Designing a helical minibinder against a fish cystatin domain

The target was a cystatin domain-containing protein from teleost fish. All structures and binding changes described here were predicted by computation, and none was measured.

Target sequence: MGGRSEASMDEQGVKDALQYAVVEHNKERNDLYISQVAKVVKVEKQVVAGIKYYFTVEMARTSCRKGGVEKLCAVHDDPEIAAPYECTFDVWSQPWIHSIVVTKGCNH

Starting binder, 73 residues: GGGSLLSPSENLRRARRYYRAQIREMREEIRELRRRGASERAIRRAERDLREVQETYRITERQLERALEAERQ

In silico complex, binder last:
């Protein structure tokens, strides 16, 4: 009951959860450039107290610098610079207590 | 986010209240879309979203009942 099921990127909660995870990911990286989602491989969710979202994505470097003012940051055209890598993000959202907890695992 | 510790049942009661309110808001949104003559696609999407939250609400209620049962022991 309340098991893990496939979710859609069309859901606003899914979009918000992924955006939050990506922002946290970039804060924690020691790279001068922002990484963005190049591809969404899989999205699942589970109703707990709130919702826990499970993302499997490919991340890749953009040409946007951390602390820059660009609002749109595309993945770099050169695959050697983009250097895509796989990450998982588990995002647990409980809006009534304003809590969002991200657990990530990235492959180099 | 808030850092207060809630019992499982109290946390789930708050979750239930949150989703019940969301369902009410989404129903009003669908009524508004119909009144203004929004596209069938927009209305079908809003109705799908409502069904997702209704399912979340039902699961939350079942989890609350389990938590209350566990806390009575």
């Amino acid at each position: 009951m309340g098991g893990r099921s496939e979710a859609s990127m069309d859901e606003q909660g899914v979009k918000d959860a992924l955006q939050y995870a990506v922002v946290e990911h970039n804060k924690e990286r020691n790279d001068l450039y922002i990484s963005q989602v190049a591809k969404v491989v899989k999205v699942e969710k589970q109703v707990v107290a709130g919702i826990k979202y499970y993302f499997t994505v490919e991340m890749a470097r953009t040409s946007c610098r951390k602390g820059g003012v660009e609002k749109l940051c595309a993945v770099h055209d050169d695959p050697e610079i983009a250097a895509p890598y796989e990450c998982t993000f588990d995002v647990w959202s409980q809006p009534w207590i304003h809590s969002i907890v991200v657990t990530k695992g990235c492959n180099h | 986010g808030g850092g207060s510790l809630l019992s499982p049942s109290e946390n789930l009661r708050r979750a239930r209240r949150y989703y019940r309110a969301q369902i009410r808001e989404m129903r009003e949104e669908i009524r508004e879309l119909r009144r203004r003559g929004a596209s069938e696609r927009a209305i079908r999407r809003a109705e799908r979203d409502l069904r997702e939250v209704q399912e979340t609400y039902r699961i939350t209620e079942r989890q609350l009942e389990r938590a209350l049962e566990a806390e009575r022991q």

The target's site included a largely nonpolar stretch from V47 to I51, a loop bearing P95 and W96, the N-terminal M1 and G2, and a polar patch around D10, E11 and Q12, with K15 and K45 nearby.

The binder met this surface with two helices. In helix 1, N11 hydrogen-bonded to target Q94 and W96, while R14, A15, Y18 and Y19 gathered around that tryptophan. Helix 2 ran from the polar patch, faced by binder R45 and E52, to target V47, contacted by binder T56, I59 and Q63. Every swap was made in the binder, and each step was compared with the best design so far, the current lead.

1. With E52→H, predicted affinity rose. The helix 2 glutamate had formed a salt bridge with target K45 but also sat close to the like charge of target E11. Histidine gave up the bridge and rested against E11, so relief of repulsion probably outweighed the lost pairing. This variant became the current lead.

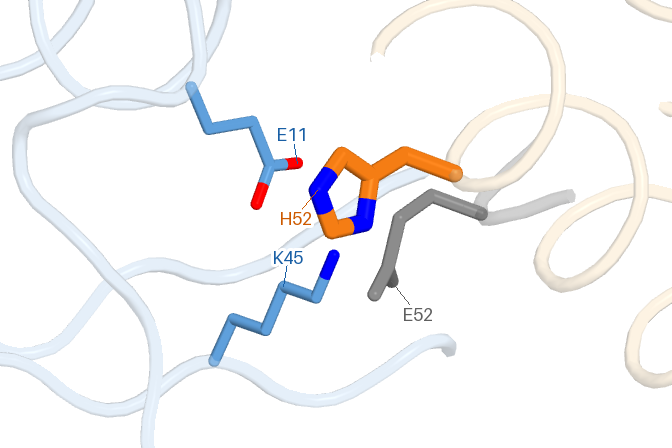
E52→H beside target E11 and K45, with the old side chain gray, the new one orange and target residues blue. Here and below, any dashes link polar atoms that lie close in one sampled model; the discussion ignores those that don't recur across predictions.

2. A15→G left predicted binding about the same. Without its methyl group, this helix 1 position only grazed target W96. Binder N11 gained a backbone hydrogen bond to W96 and lost its bond to target Q94, changes that may have balanced out. The swap was not kept.

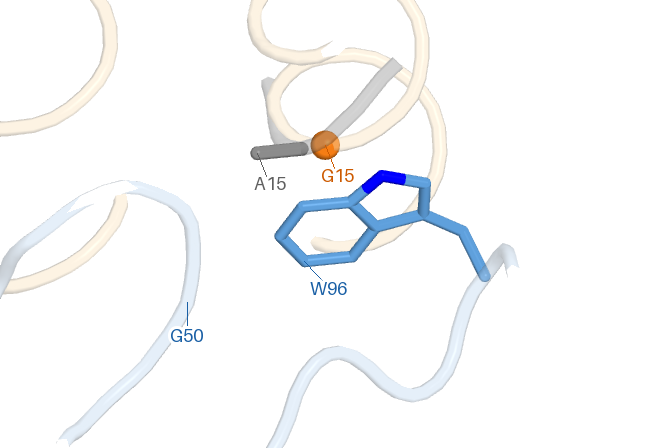
A15→G with target G50 and W96.

3. T60→Y made predicted binding much weaker, and threonine stayed. It had made only marginal contact with target V47 from helix 2, and the tyrosine variant could not be placed reliably on the target. A position that contributes little contact may still lack room for an aromatic ring.

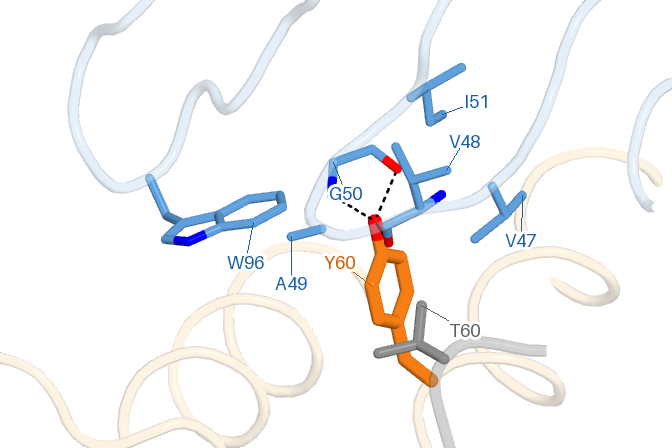
T60→Y with target V47, V48, A49, G50, I51 and W96.

4. N11→E was computed to be strongly unfavorable and was dropped. The asparagine had hydrogen-bonded to target Q94 and W96, whereas the variant had no dependable binding geometry. Glutamate is longer, carries a charge and lacks the amide's hydrogen-bond donor, any of which could have upset that arrangement.

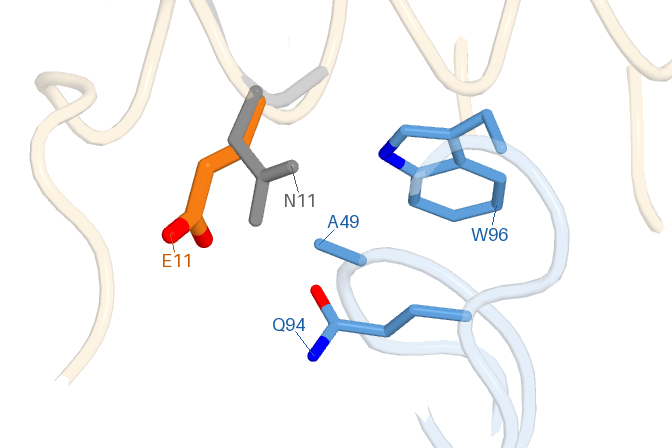
N11→E laid onto the earlier design's pose, with target A49, Q94 and W96.

5. After I59→N, predicted affinity fell sharply. Both side chains lay against target V47, so the contacts alone did not explain the loss. One plausible cost was taking a polar amide out of water and setting it against a nonpolar side chain. Helix 2 kept its isoleucine.

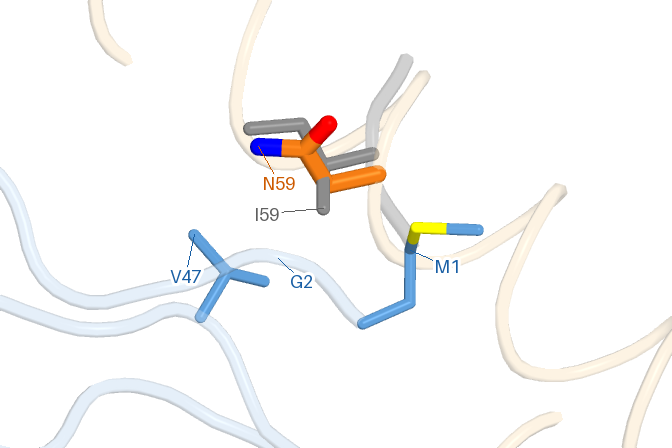
I59→N with target M1, G2 and V47.

6. N11→D/R45→F came out far behind in the prediction, and neither swap was retained. Phenylalanine removed a positive charge near target K15, while aspartate replaced the amide that bonded to target Q94 and W96. No trustworthy complex emerged. Step 4 made the acid at position 11 a suspect, but the two effects could not be separated.

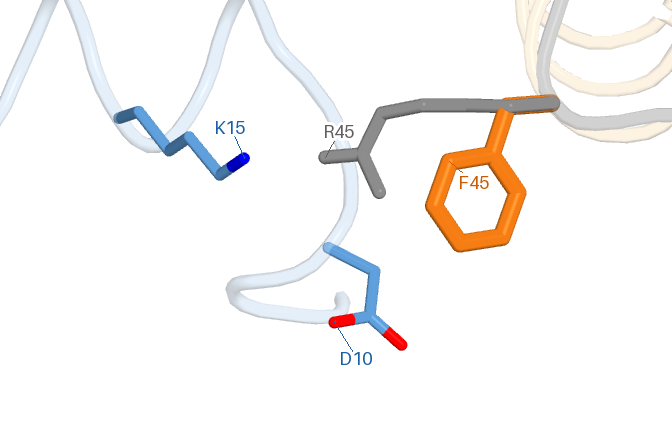
R45→F laid onto the earlier design's pose, with target D10 and K15.

7. The A15→G/D49→R/H52→N variant was predicted to bind more tightly and became the current lead. In helix 2, D49 had only skirted target D10, E11 and Q12; arginine hydrogen-bonded to the D10 backbone and to Q12. Binder R45 gained packing and a salt bridge with target D10, and N52 maintained the contact with target E11. Around binder G15 and N11, the changes of step 2 recurred. Replacing an acid beside an acidic patch with a long hydrogen-bond donor plausibly helped, although no single swap could be credited.

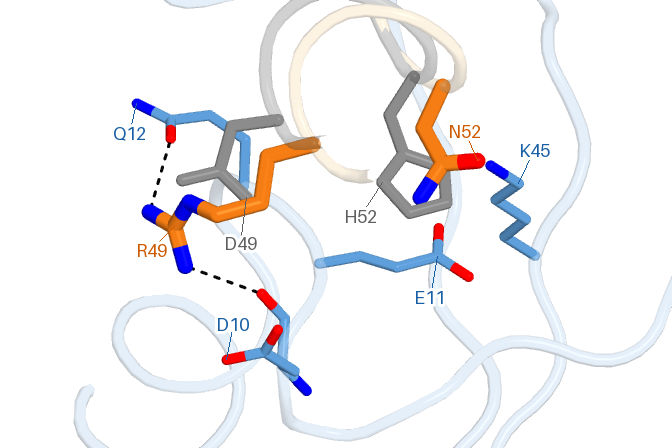
D49→R/H52→N with target D10, E11, Q12 and K45.

8. L6→Q had no appreciable effect on predicted affinity. Leucine and glutamine alike merely brushed target I97 from a binder loop, suggesting that polarity mattered little at this edge of the interface. The current lead was unchanged.

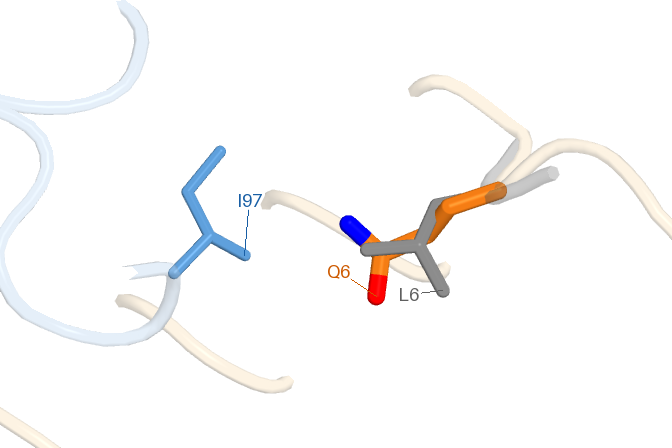
L6→Q with target I97.

9. N52→H/Y57→V came out ahead in the prediction, and both helix 2 swaps were carried forward. The restored histidine lay against target E11, as asparagine had, and neither residue at position 57 touched the target consistently. The gains appeared elsewhere: binder N11 recovered its hydrogen bond to target Q94, Y19 met target I51, and R49 settled against target D10. The helices may have seated differently, but the local contacts did not reveal which swap was responsible.

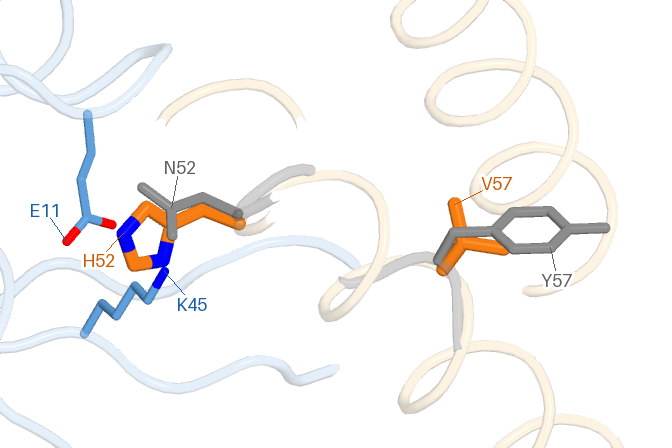
N52→H/Y57→V with target E11 and K45.

10. With G2→D, predicted binding was essentially unchanged. This position in the binder's N-terminal loop had no lasting contact with the target in either form, so the added charge presumably had nothing to act on. Glycine remained.

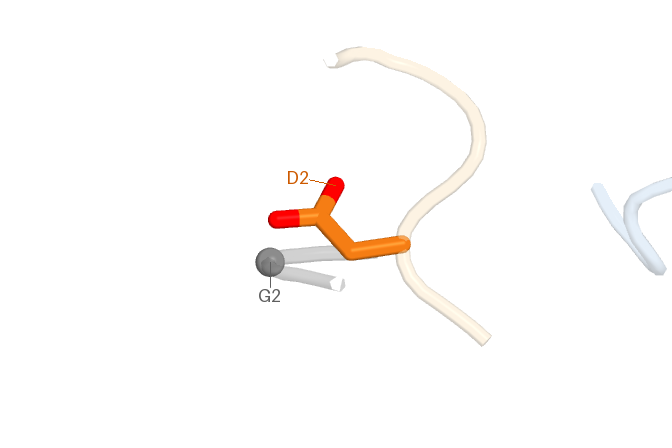
G2→D, with the old binder laid onto the new pose and no target residue near enough to draw.

11. Q63→L was computed to be favorable and joined the current lead. The helix 2 glutamine had hydrogen-bonded to the backbone of target V47 and leaned on V48. Leucine gave up that bond but contacted both valines, while binder R49 lost its packing against target D10. Covering the nonpolar pair was apparently worth more than a hydrogen bond that water could also supply.

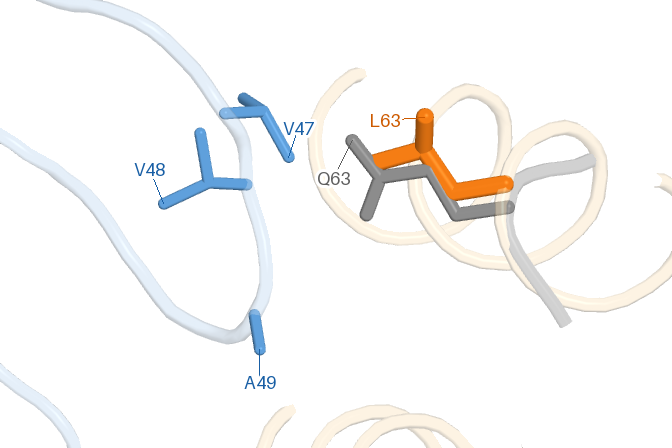
Q63→L with target V47, V48 and A49.

12. Predicted affinity fell steeply with G15→F/T56→M, and the pair was discarded. Binder G15 had lain just within reach of target W96, and T56 had fitted against target V47 and I51. The variant's placement was too uncertain to assign new contacts. Both swaps added bulk facing the target, so crowding at either position was possible.

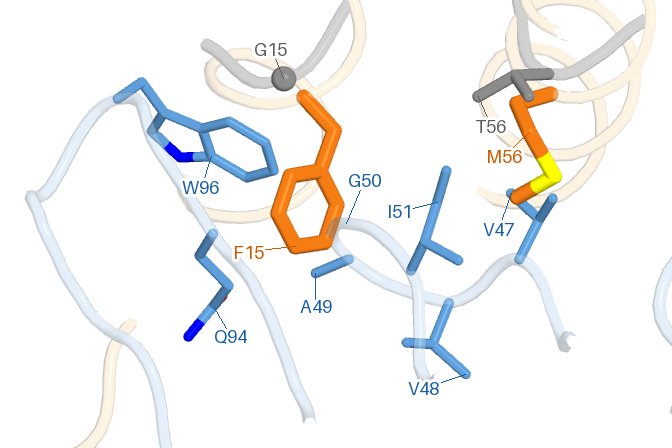
G15→F/T56→M laid onto the earlier design's pose, with target V47 through I51, Q94 and W96.

13. The N11→F variant was predicted to bind far more weakly and was set aside. Asparagine had bonded to target Q94 and W96, with a further backbone bond to W96; with phenylalanine, no convincing bound arrangement was found. The ring cannot reproduce an amide's hydrogen bonds. Together with step 4, this suggested a need for asparagine's particular size and bonding pattern.

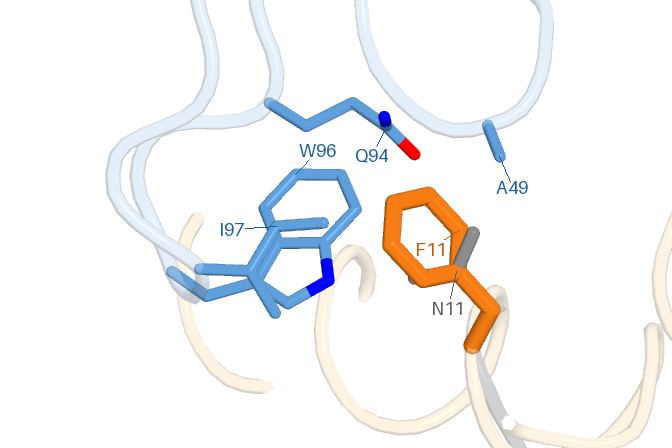
N11→F laid onto the earlier design's pose, with target A49, Q94, W96 and I97.

14. For M26→H/R49→H/E55→F, predicted binding was weaker. Position 26 in helix 1 lost its faint contact with target Q12. Binder H49 scarcely reached target D10 and made neither of arginine's hydrogen bonds, while F55 gained packing against target M1 and V47, where glutamate had only grazed M1. Binder R48 formed a salt bridge with target D10, and R45 lost its packing there. Losses along the polar patch may have outweighed the new contacts, but no swap was isolated, and none was kept.

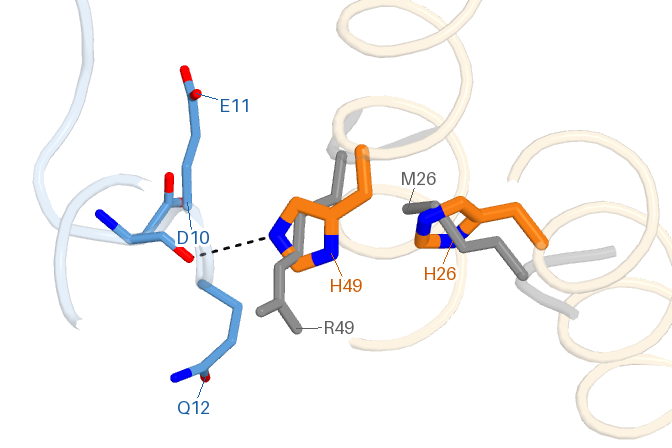
M26→H/R49→H with target D10, E11 and Q12.

15. T56→W was computed to be highly unfavorable. Tryptophan retained threonine's contacts with target V47 and I51 and also reached Q12. However, binder Y19, R45 and L63 lost their packing against target G50, D10 and V47, respectively. The large ring probably wedged the surfaces apart, gaining a local contact at a cost to both helices. Threonine stayed.

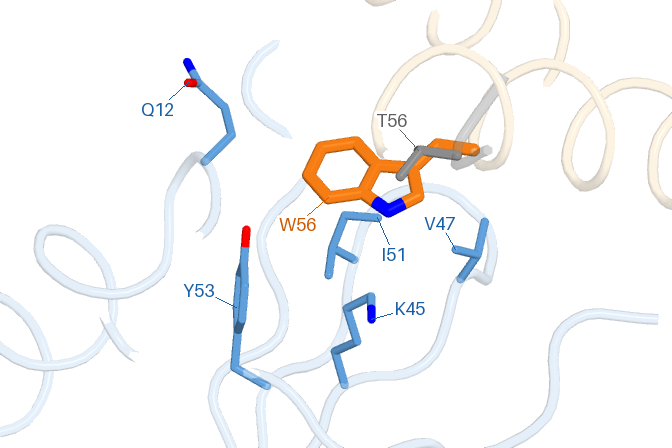
T56→W with target Q12, K45, V47, I51 and Y53.

16. H52→T came out about level in the prediction, so histidine was retained. Threonine rested against target E11 just as histidine and asparagine had. This supported the inference that the gain in step 1 came from removing a negative charge more than from adding a ring.

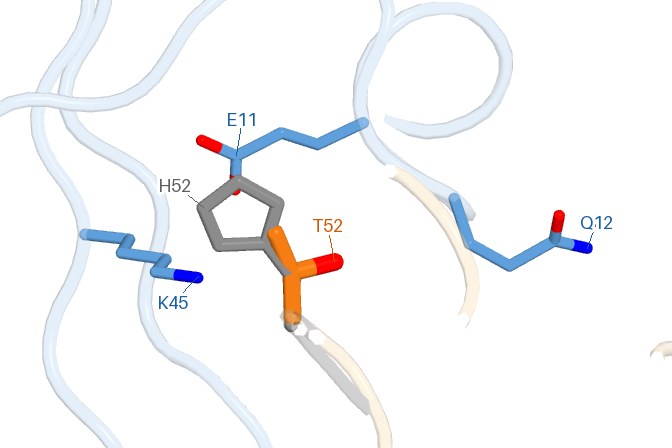
H52→T with target E11, Q12 and K45.

17. With R14→Y/G15→D/I59→R, predicted binding was far weaker, and the current lead stood. Binder R14 had flanked target W96, G15 had lightly touched it, and I59 had covered target M1, G2 and V47. The variant could not be positioned with confidence. New charges beside two nonpolar surfaces were a plausible cause, though each swap's share was unknown.

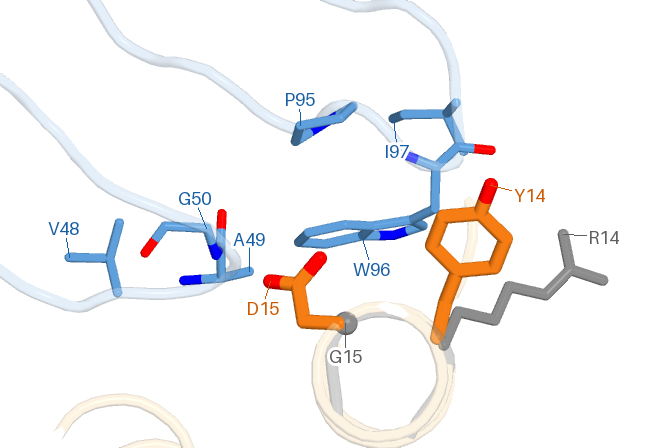
R14→Y/G15→D laid onto the earlier design's pose, with target V48, A49, G50, P95, W96 and I97.

18. R49→E left predicted affinity about where it was and was not adopted. Arginine's hydrogen bonds to target Q12 and the D10 backbone gave way to a bond with the Q12 backbone. Binder R45 exchanged its packing and salt bridge with target D10 for a bond to that residue's backbone, and Y19 lost contact with target I51. Tolerance of a charge reversal suggested that reach and hydrogen bonding mattered more at position 49 than positive charge.

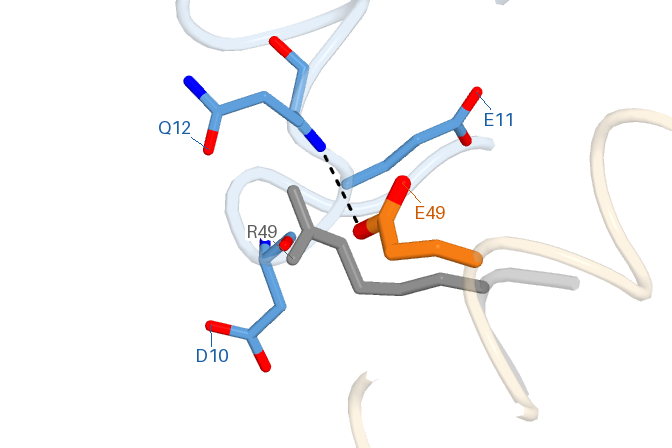
R49→E with target D10, E11 and Q12.

The best design overall was the one reached in step 11, carrying A15→G/D49→R/E52→H/Y57→V/Q63→L. Its predicted binding was much stronger than that of the starting binder, and its interface was modelled with confidence.

Final binder: GGGSLLSPSENLRRGRRYYRAQIREMREEIRELRRRGASERAIRRAERRLRHVQETVRITERLLERALEAERQ

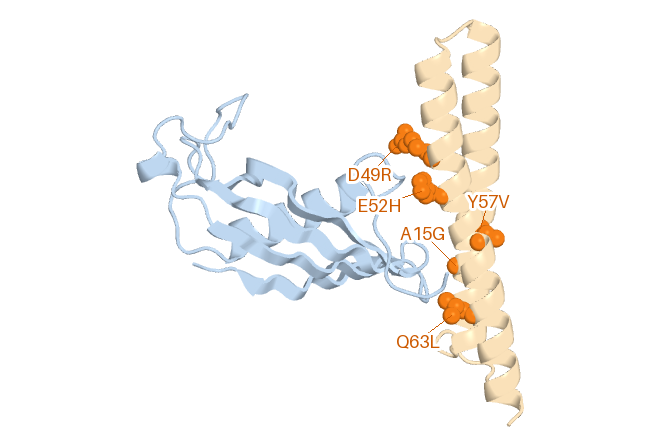
The whole final complex, with the target pale blue, the binder pale orange and side chains that differ from the start as orange spheres.

Around target W96, the predictions favored a short, neutral amide at binder position 11, hydrogen-bonded to both that tryptophan and Q94. Binder R14, Y18 and Y19 surrounded the ring, although their individual contributions were not tested, and position 15 accepted either alanine or glycine. Against target V47, V48 and I51, they favored a compact threonine at binder position 56 and aliphatic side chains at 59 and 63.

At the target's D10 to Q12 patch, the predictions favored an uncharged residue such as histidine or threonine at binder position 52, and apparently a long hydrogen-bonding side chain of either charge at 49. They argued against an acid or aromatic ring in place of binder N11, a polar residue at 59, a negative charge at 52, and large rings at 56 or 60, where extra bulk seemed to disturb the fit of the whole interface.